The starting design is an antibody Fv against a NifB/NifX family molybdenum-iron cluster-binding protein from unclassified Theionarchaea. It sits across several target loops and a neighboring helix.

Target: MKIGIPATGETLEAVIDPRFGRCKFFVIVDTDTMEVRAVSNSGGKAGEGAGIQAAQTLANEDVQAVIGANFGPNAFMTLKYANIKVYNGEGTVLQVIEQFKKGELQEMKGSNVPKKAGQFTR

Starting design: VH: EVQLVQSGAEVKKPGSSVKVSCKASGYTFKSYGISWVRQAPGQGLEWMGEILLYFDITYYAQKFQGRVTITADESTSTAYMELSSLRSEDTAVYYCARVDDDDNELEYWGQGTLVTVSS VL: NFMLTQPHSVSESPGKTVTISCTRSSGSIRSGYVQWYQQRPGSAPTTVIYRNTERPSGVPDRFSGSIDSSSNSASLTISGLKTEDEADYYCQSGDRNPFYLVFGGGTKLTVL

Structure prediction before any mutation:
């Protein structure tokens, strides 16, 4: 399974970047092979929604789950529409990958079918 | 550069409705959420709801369910909050704010709109 | 849903340090980022701390934020207090699932 992690560096030793949309790198780990690669995150232009663009970048890399410290509402919804599972985690990339493989991280769940504007969703 | 400009103050009678506008400029309107927050005189900040324009999704605080409607018009880059069945306790300053795309920070705020509900 | 509790008021002399607490009633304070806003009378709030500890451009480094998991709280610390710091201060957090925002009750800071 390919896991995307917003990170401050390019390796398993990197710390998770608390900024999903504006992180420097996404570290992509295949949990079956433990192959690791990094994708630079150029982010969006100012005023263009960095969280949306970061989520689309991960979808284009065939990422199946994301582990991050926090997510903006647009980033979260973009990931959900792309069928990318979202997990909350802290620490290094290696630490959260090990926790994920042990089933120690809980998936962030909510309505998978967003409602139109003006409808109750909470 | 980013600006949120709200409509002017209003005086309303109990049982009526008010619709406050929030015109945005300096960014791609659809790419950010808009939250609505009110503040009664001498009181704290109270979150009312939020619209995610990119997905056409609206969230409402439970306290305001059934009385608040948040909408937007992309062609004018304007968000709206309508509060119905007004009561005297709805007297407050109503703010719009742009939501950050990485977290829940309300980074840019409108100037506020005073709504006074009196008989 | 959860509440964020702040002291109603705090006061301190110029040049001293004040700390304003923000305690979360249920769930972990670490489940969502904490922001801090400053509000002067007649004005909209402005951010002084976001993402627990970060300062926006233009906010003096005498403003700092912290998180204490053991007390389930966030704190805003203002050192080198100036009379211009006299304002109301609000903490704010939210939950990621389901989504909603919560403000603390606010703290009036008086600089004597």
């Amino acid at each position: 399974m390919k896991i995307g992690i917003p990170a401050t560096g390019e390796t398993l030793e990197a710390v998770i970047d608390p900024r999903f949309g504006r992180c420097k790198f996404f570290v992509i780990v295949d949990t079956d092979t433990m192959e690791v690669r990094a994708v630079s995150n150029s982010g969006g232009k100012a005023g263009e929604g960095a969280g949306i663009q970061a989520a689309q970048t991960l979808a284009n890399e065939d990422v199946q789950a994301v582990i991050g410290a926090n997510f903006g509402p647009n980033a979260f919804m973009t990931l959900k529409y792309a069928n990318i599972k979202v997990y909350n985690g802290e620490g290094t990339v290696l630490q959260v990958i090990e926790q994920f493989k042990k089933g120690e991280l809980q998936e962030m769940k909510g309505s998978n079918v967003p409602k139109k504007a003006g409808q109750f969703t909470r | 550069e980013v600006q949120l400009v709200q409509s002017g103050a209003e005086v309303k009678k109990p049982g009526s409705s008010v619709k406050v506008s929030c015109k945005a400029s300096g960014y791609t309107f659809k790419s950010y959420g808009i939250s609505w927050v009110r503040q009664a005189p001498g009181q704290g900040l109270e979150w009312m709801g939020e619209i995610l324009l990119y997905f056409d999704i609206t969230y409402y605080a439970q306290k305001f369910q059934g009385r608040v409607t948040i909408t937007a018009d992309e062609s004018t880059s304007t968000a709206y909050m309508e509060l119905s069945s007004l009561r005297s306790e709805d007297t407050a300053v109503y703010y719009c704010a742009r939501v950050d795309d990485d977290d829940n920070e309300l980074e840019y705020w409108g100037q506020g709109t005073l709504v006074t509900v009196s008989s | 849903n959860f509440m964020l509790t702040q002291p109603h008021s705090v006061s301190e002399s110029p040049g001293k340090t004040v700390t304003i607490s923000c305690t979360r009633s249920s769930g972990s304070i670490r489940s969502g980022y904490v922001q801090w806003y400053q509000q002067r009378p007649g004005s909209a709030p402005t951010t002084v701390i976001y993402r627990n500890t970060e300062r926006p451009s233009g906010v003096p480094d005498r403003f700092s934020g912290s998180i204490d998991s053991s007390s389930n709280s966030a704190s805003l610390t203002i050192s080198g207090l100036k009379t211009e710091d006299e304002a109301d201060y609000y903490c704010q957090s939210g939950d990621r699932n389901p989504f909603y925002l919560v403000f603390g009750g606010g703290t009036k800071l008086t600089v004597l």

Numbering is sequential along each chain; binder residues are marked VH or VL, and unmarked residues are the target's. In CDR-H3, VH D100, VH D101 and VH D102 form salt bridges with R22. In CDR-H2, VH F55 lies against the helix at N74, M77, T78 and Y81, while VL reaches P18, R19, N70 and P73. All structures and binding effects are computed, not measured.

The first mutant, VH D102H, replaces an aspartate that pairs with R22 and hydrogen-bonds to the G21 and G72 backbones. The thing to know about this mutation is that it leaves predicted binding about the same. The Fv moves, and histidine touches G21 and hydrogen-bonds to R22, perhaps offsetting the salt bridges lost here and at VH D100. The start remains the incumbent.

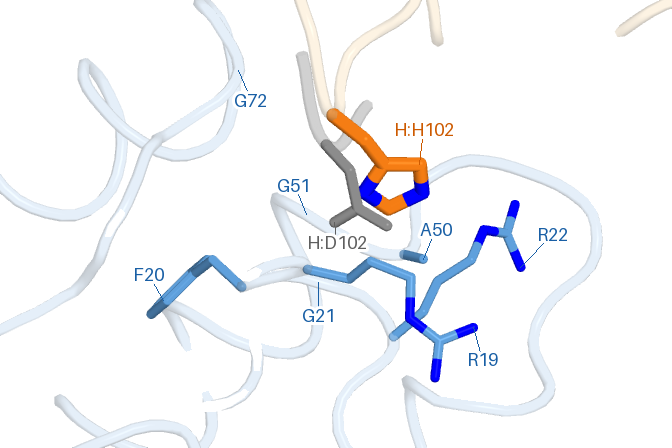
VH D102H near G21, R22 and G72, with the old side chain gray, the new one orange and target residues blue. Dashes in these pictures mark polar contacts in a single prediction; the text counts only contacts that most of the models share.

VH D100Y removes another salt bridge to R22. All told, this mutant is predicted to bind far more weakly. It cannot be placed reliably on the target, so lost charge and added bulk are only plausible causes.

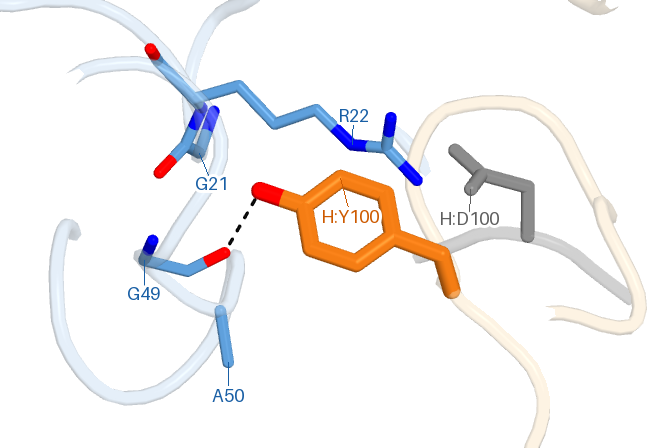
VH D100Y near R22, G49 and A50.

VH Y54R + VH D100R replaces a CDR-H2 tyrosine touching I52 and that same partner of R22. The predicted consequence is that binding worsens. The modelled placement is again uncertain. Arginine may repel R22, but the two mutations cannot be separated.

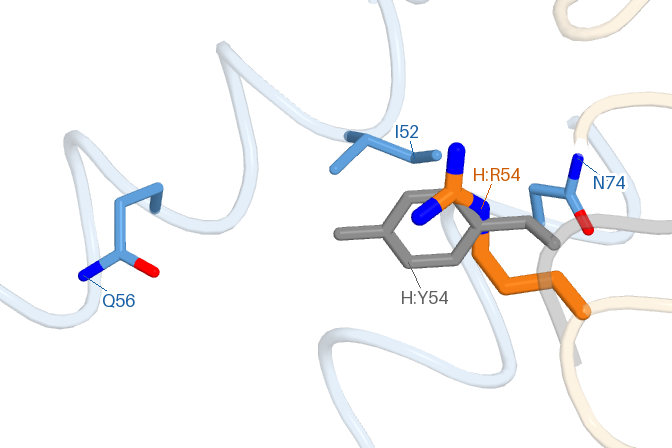
VH Y54R near I52, Q56 and N74.

VH I57V shortens a CDR-H2 side chain resting on M77 and P114. Computed binding is on par with the incumbent's. Valine keeps P114 and exchanges M77 for F120, apparently an even hydrophobic trade, and is not retained.

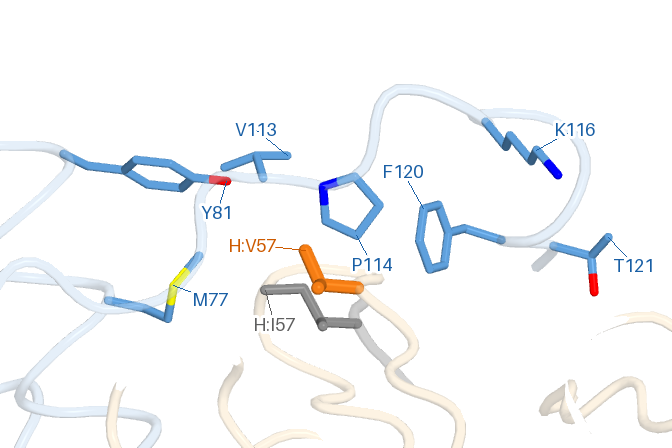
VH I57V near M77, P114 and F120.

VH D56E lengthens a CDR-H2 acid that grazes K115 and A117. When introduced, it has no appreciable effect on predicted binding. Glutamate only skims A117, suggesting a peripheral position, and the incumbent stands.

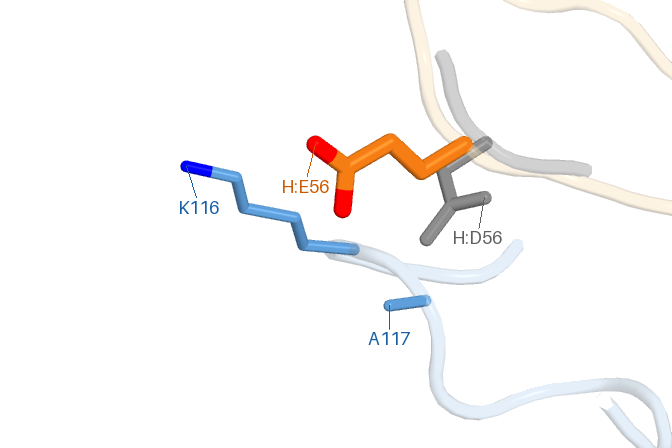
VH D56E near K116 and A117.

VL Y33F, in CDR-L1, removes the hydroxyl from a tyrosine that contacts P18 and N70 and hydrogen-bonds to the P18 backbone. The thing to know is that it strengthens the predicted interaction. Phenylalanine keeps both ring contacts without that bond, and VH Y32 gains a hydrogen bond to the E48 backbone. The hydroxyl may have cost more in shedding water than its bond repaid. This mutant becomes the incumbent.

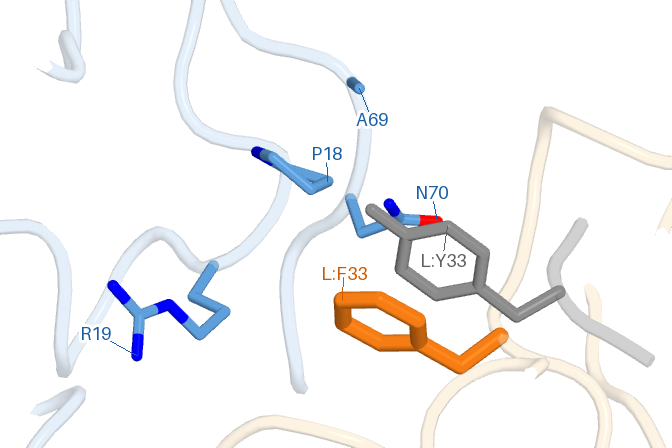
VL Y33F near P18, R19 and N70.

VH I57Q puts an amide where isoleucine touches M77. All told, the mutant is predicted to bind no differently and is set aside. Glutamine only brushes M77, so close packing there seems dispensable, as it did with valine.

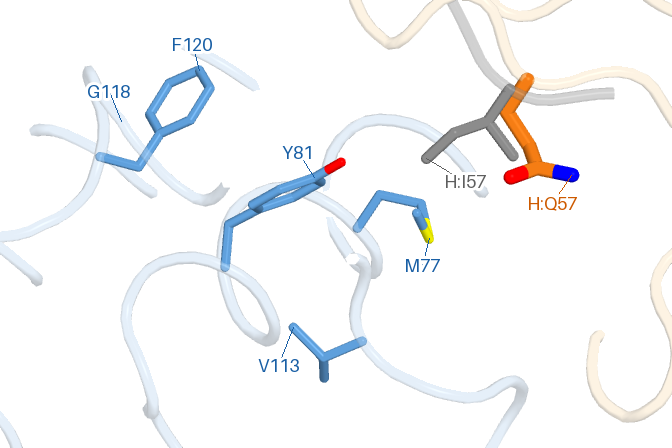
VH I57Q near M77, Y81 and V113.

VL P98T replaces a CDR-L3 proline lying against R122. The consequence in the model is that binding improves greatly. Threonine has no persistent target contact, but the Fv resettles. VH D101 leaves G49 and G51 to touch G72 and hydrogen-bond to the N74 and A75 backbones, while VH Y32 loses its bond to E48. Removing proline's backbone constraint may allow a better overall fit. The mutation is carried forward.

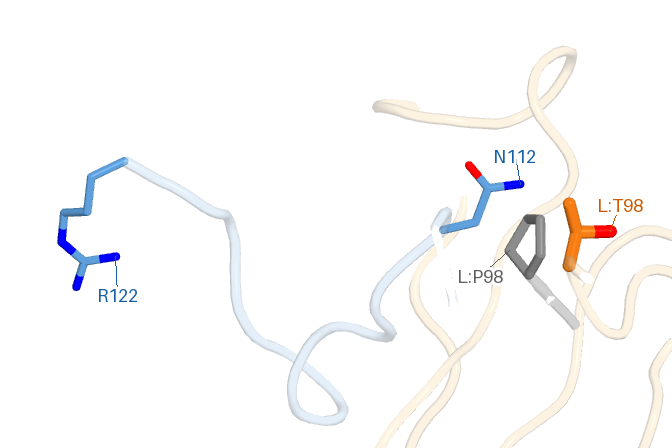
VL P98T near N112 and R122.

VH S31L enlarges a CDR-H1 serine touching E48. Predicted binding matches the incumbent's, so serine stays. Leucine still meets E48 as the Fv repositions. VH T28 and VH Y32 gain hydrogen bonds to E48, while VH D101 loses its hold on G72 and the N74 backbone; these changes may cancel.

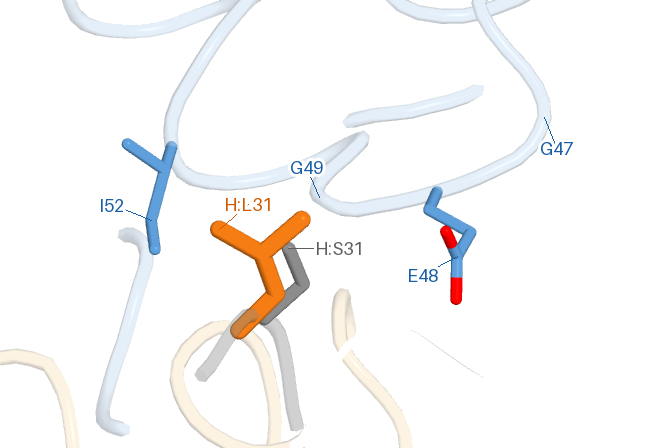
VH S31L near G47, E48 and G49.

VL F33I swaps the ring against P18 and N70 for a branched aliphatic side chain. When introduced, it severely impairs predicted binding. The Fv shifts, and isoleucine reaches only N70. VH D101 loses the same contacts it lost harmlessly in the previous mutant, which points to the missing ring against P18 as the likelier cause.

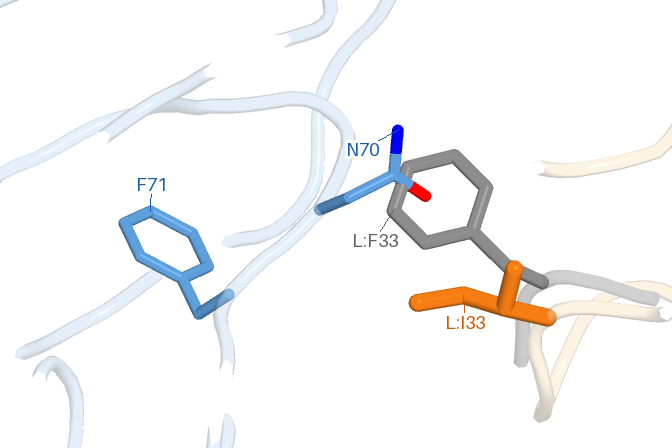
VL F33I near N70 and F71, with the old binder superposed on the new pose.

VH S31M + VH N104R changes the serine at E48 and a CDR-H3 asparagine that just reaches P73. The thing to know about this pair is that it strengthens the modelled interaction. Methionine contacts E48, VH T28 and VH Y32 add contacts there, and arginine lies against P73, although VH D101 loses its backbone bond to G72. Longer side chains may fill the interface better, but neither can be credited alone. Both join the incumbent.

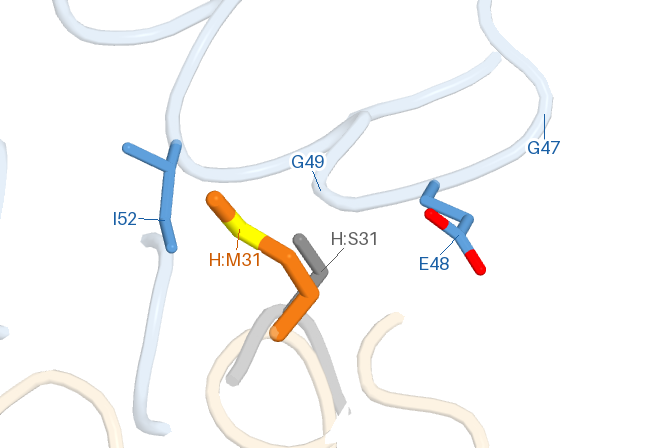
VH S31M near G47, E48 and I52.

VL R96K replaces a CDR-L3 arginine that hydrogen-bonds to the A69 backbone and touches N88. All told, the mutant is expected to bind much as before and is not adopted. Lysine merely grazes N88 and M108, suggesting that arginine's specific contacts add little.

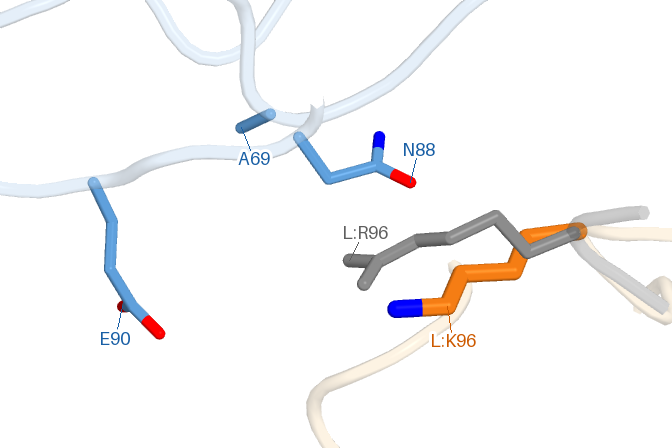
VL R96K near A69, N88 and E90.

VH F55H changes the ring lying on N74, M77, T78 and Y81. The computed consequence is that binding holds. Histidine keeps those contacts and hydrogen-bonds to T78 and the N74 backbone, perhaps just repaying the burial of a polar ring. Phenylalanine stays.

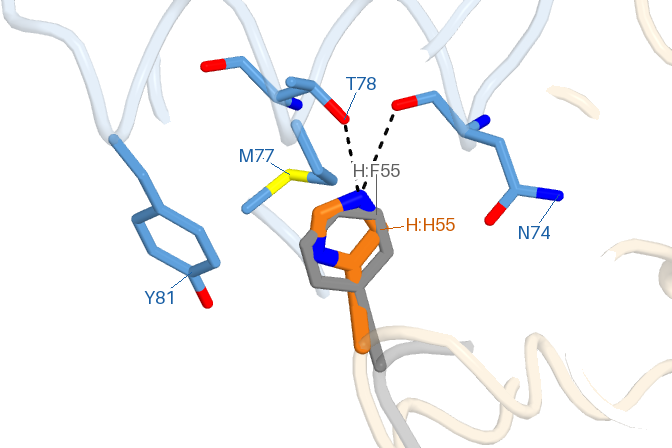
VH F55H near N74, M77, T78 and Y81.

VH Y32E + VH L52I alters residues touching E48 and P73, respectively. Predicted binding is level with that of the incumbent, which is kept. Both contacts survive, and the glutamate and VH R98 gain hydrogen bonds to the G49 and G47 backbones, respectively. Placing an acid beside E48 may offset those gains.

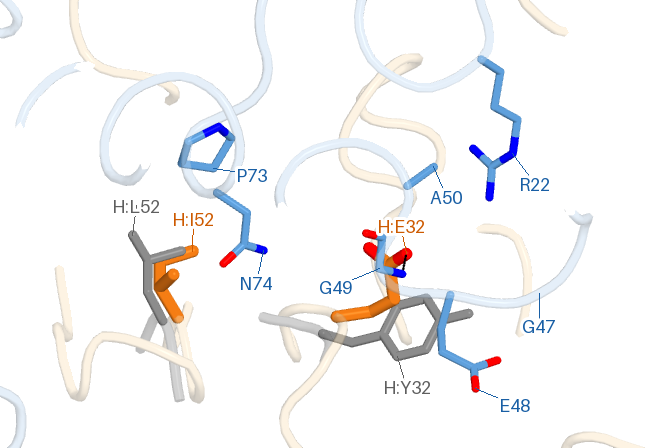
VH Y32E + VH L52I near E48, G49 and P73.

VL Y100E replaces a CDR-L3 tyrosine in faint contact with V113. When introduced, it has essentially no effect on predicted binding and is not kept. Glutamate finds no lasting partner, consistent with a position at the rim.

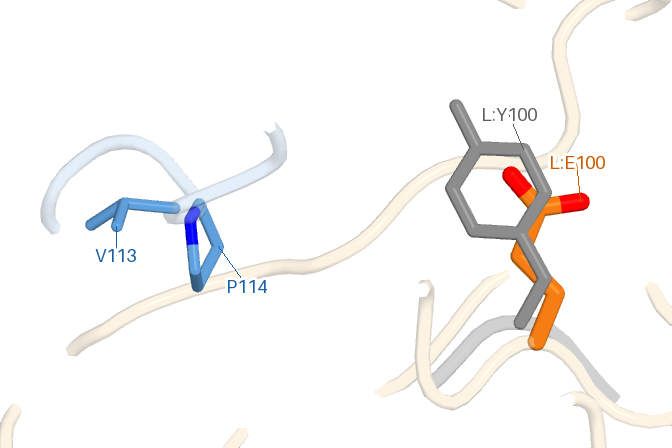
VL Y100E near V113 and P114.

VL F33Y returns the hydroxyl to a ring now touching P18, R19 and N70. The thing to know here is that the predicted interaction weakens. Tyrosine keeps P18 and R19 but loses N70 and makes no hydrogen bond to the target, while VH D102 picks up R19. Again the hydroxyl appears poorly accommodated.

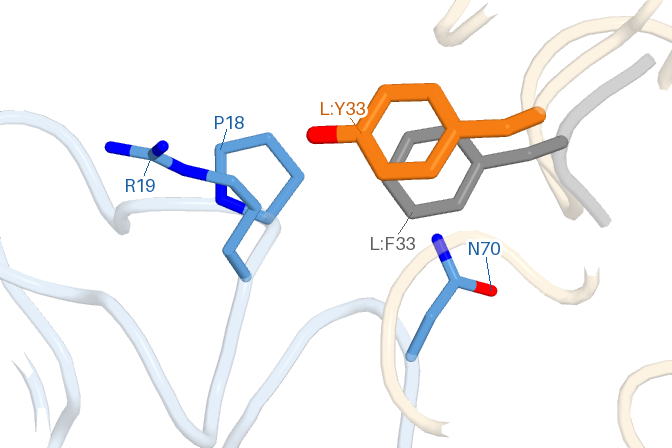
VL F33Y near P18, R19 and N70.

The best design overall is VL Y33F + VL P98T + VH S31M + VH N104R, with a confidently modelled interface and far better predicted binding than the start.

Final design: VH: EVQLVQSGAEVKKPGSSVKVSCKASGYTFKMYGISWVRQAPGQGLEWMGEILLYFDITYYAQKFQGRVTITADESTSTAYMELSSLRSEDTAVYYCARVDDDDRELEYWGQGTLVTVSS VL: NFMLTQPHSVSESPGKTVTISCTRSSGSIRSGFVQWYQQRPGSAPTTVIYRNTERPSGVPDRFSGSIDSSSNSASLTISGLKTEDEADYYCQSGDRNTFYLVFGGGTKLTVL

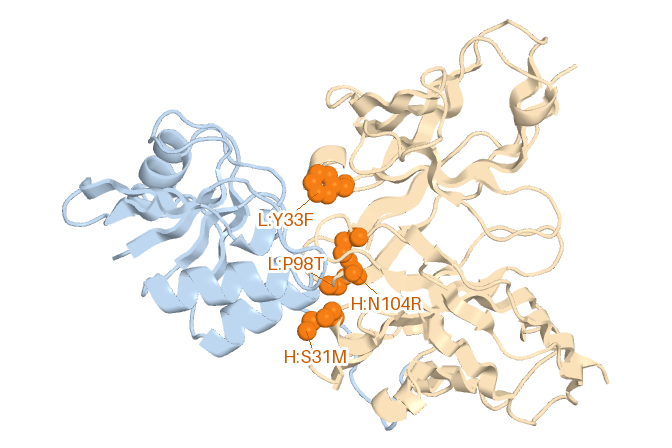
The final complex, with the target pale blue, the binder pale orange and side chains that differ from the start as orange spheres.

Against this target, the predictions favor an acidic CDR-H3 stretch, with VH D100 and VH D102 paired with R22 and VH D101 bonded to the helix start at N74 and A75. Histidine is tolerated at VH 102, but VH 100 is best left as aspartate. They also favor phenylalanine at VL 33 against P18 and N70, threonine at VL 98, and methionine at VH 31 together with arginine at VH 104, reaching E48 and P73. At VH 55, phenylalanine and histidine cover the helix about equally well, while VH 56, VH 57, VL 96 and VL 100 accept the substitutions tried. The predictions argue against bulky, non-acidic residues at VH 100, against adding a hydroxyl or losing the ring at VL 33, and against proline at VL 98.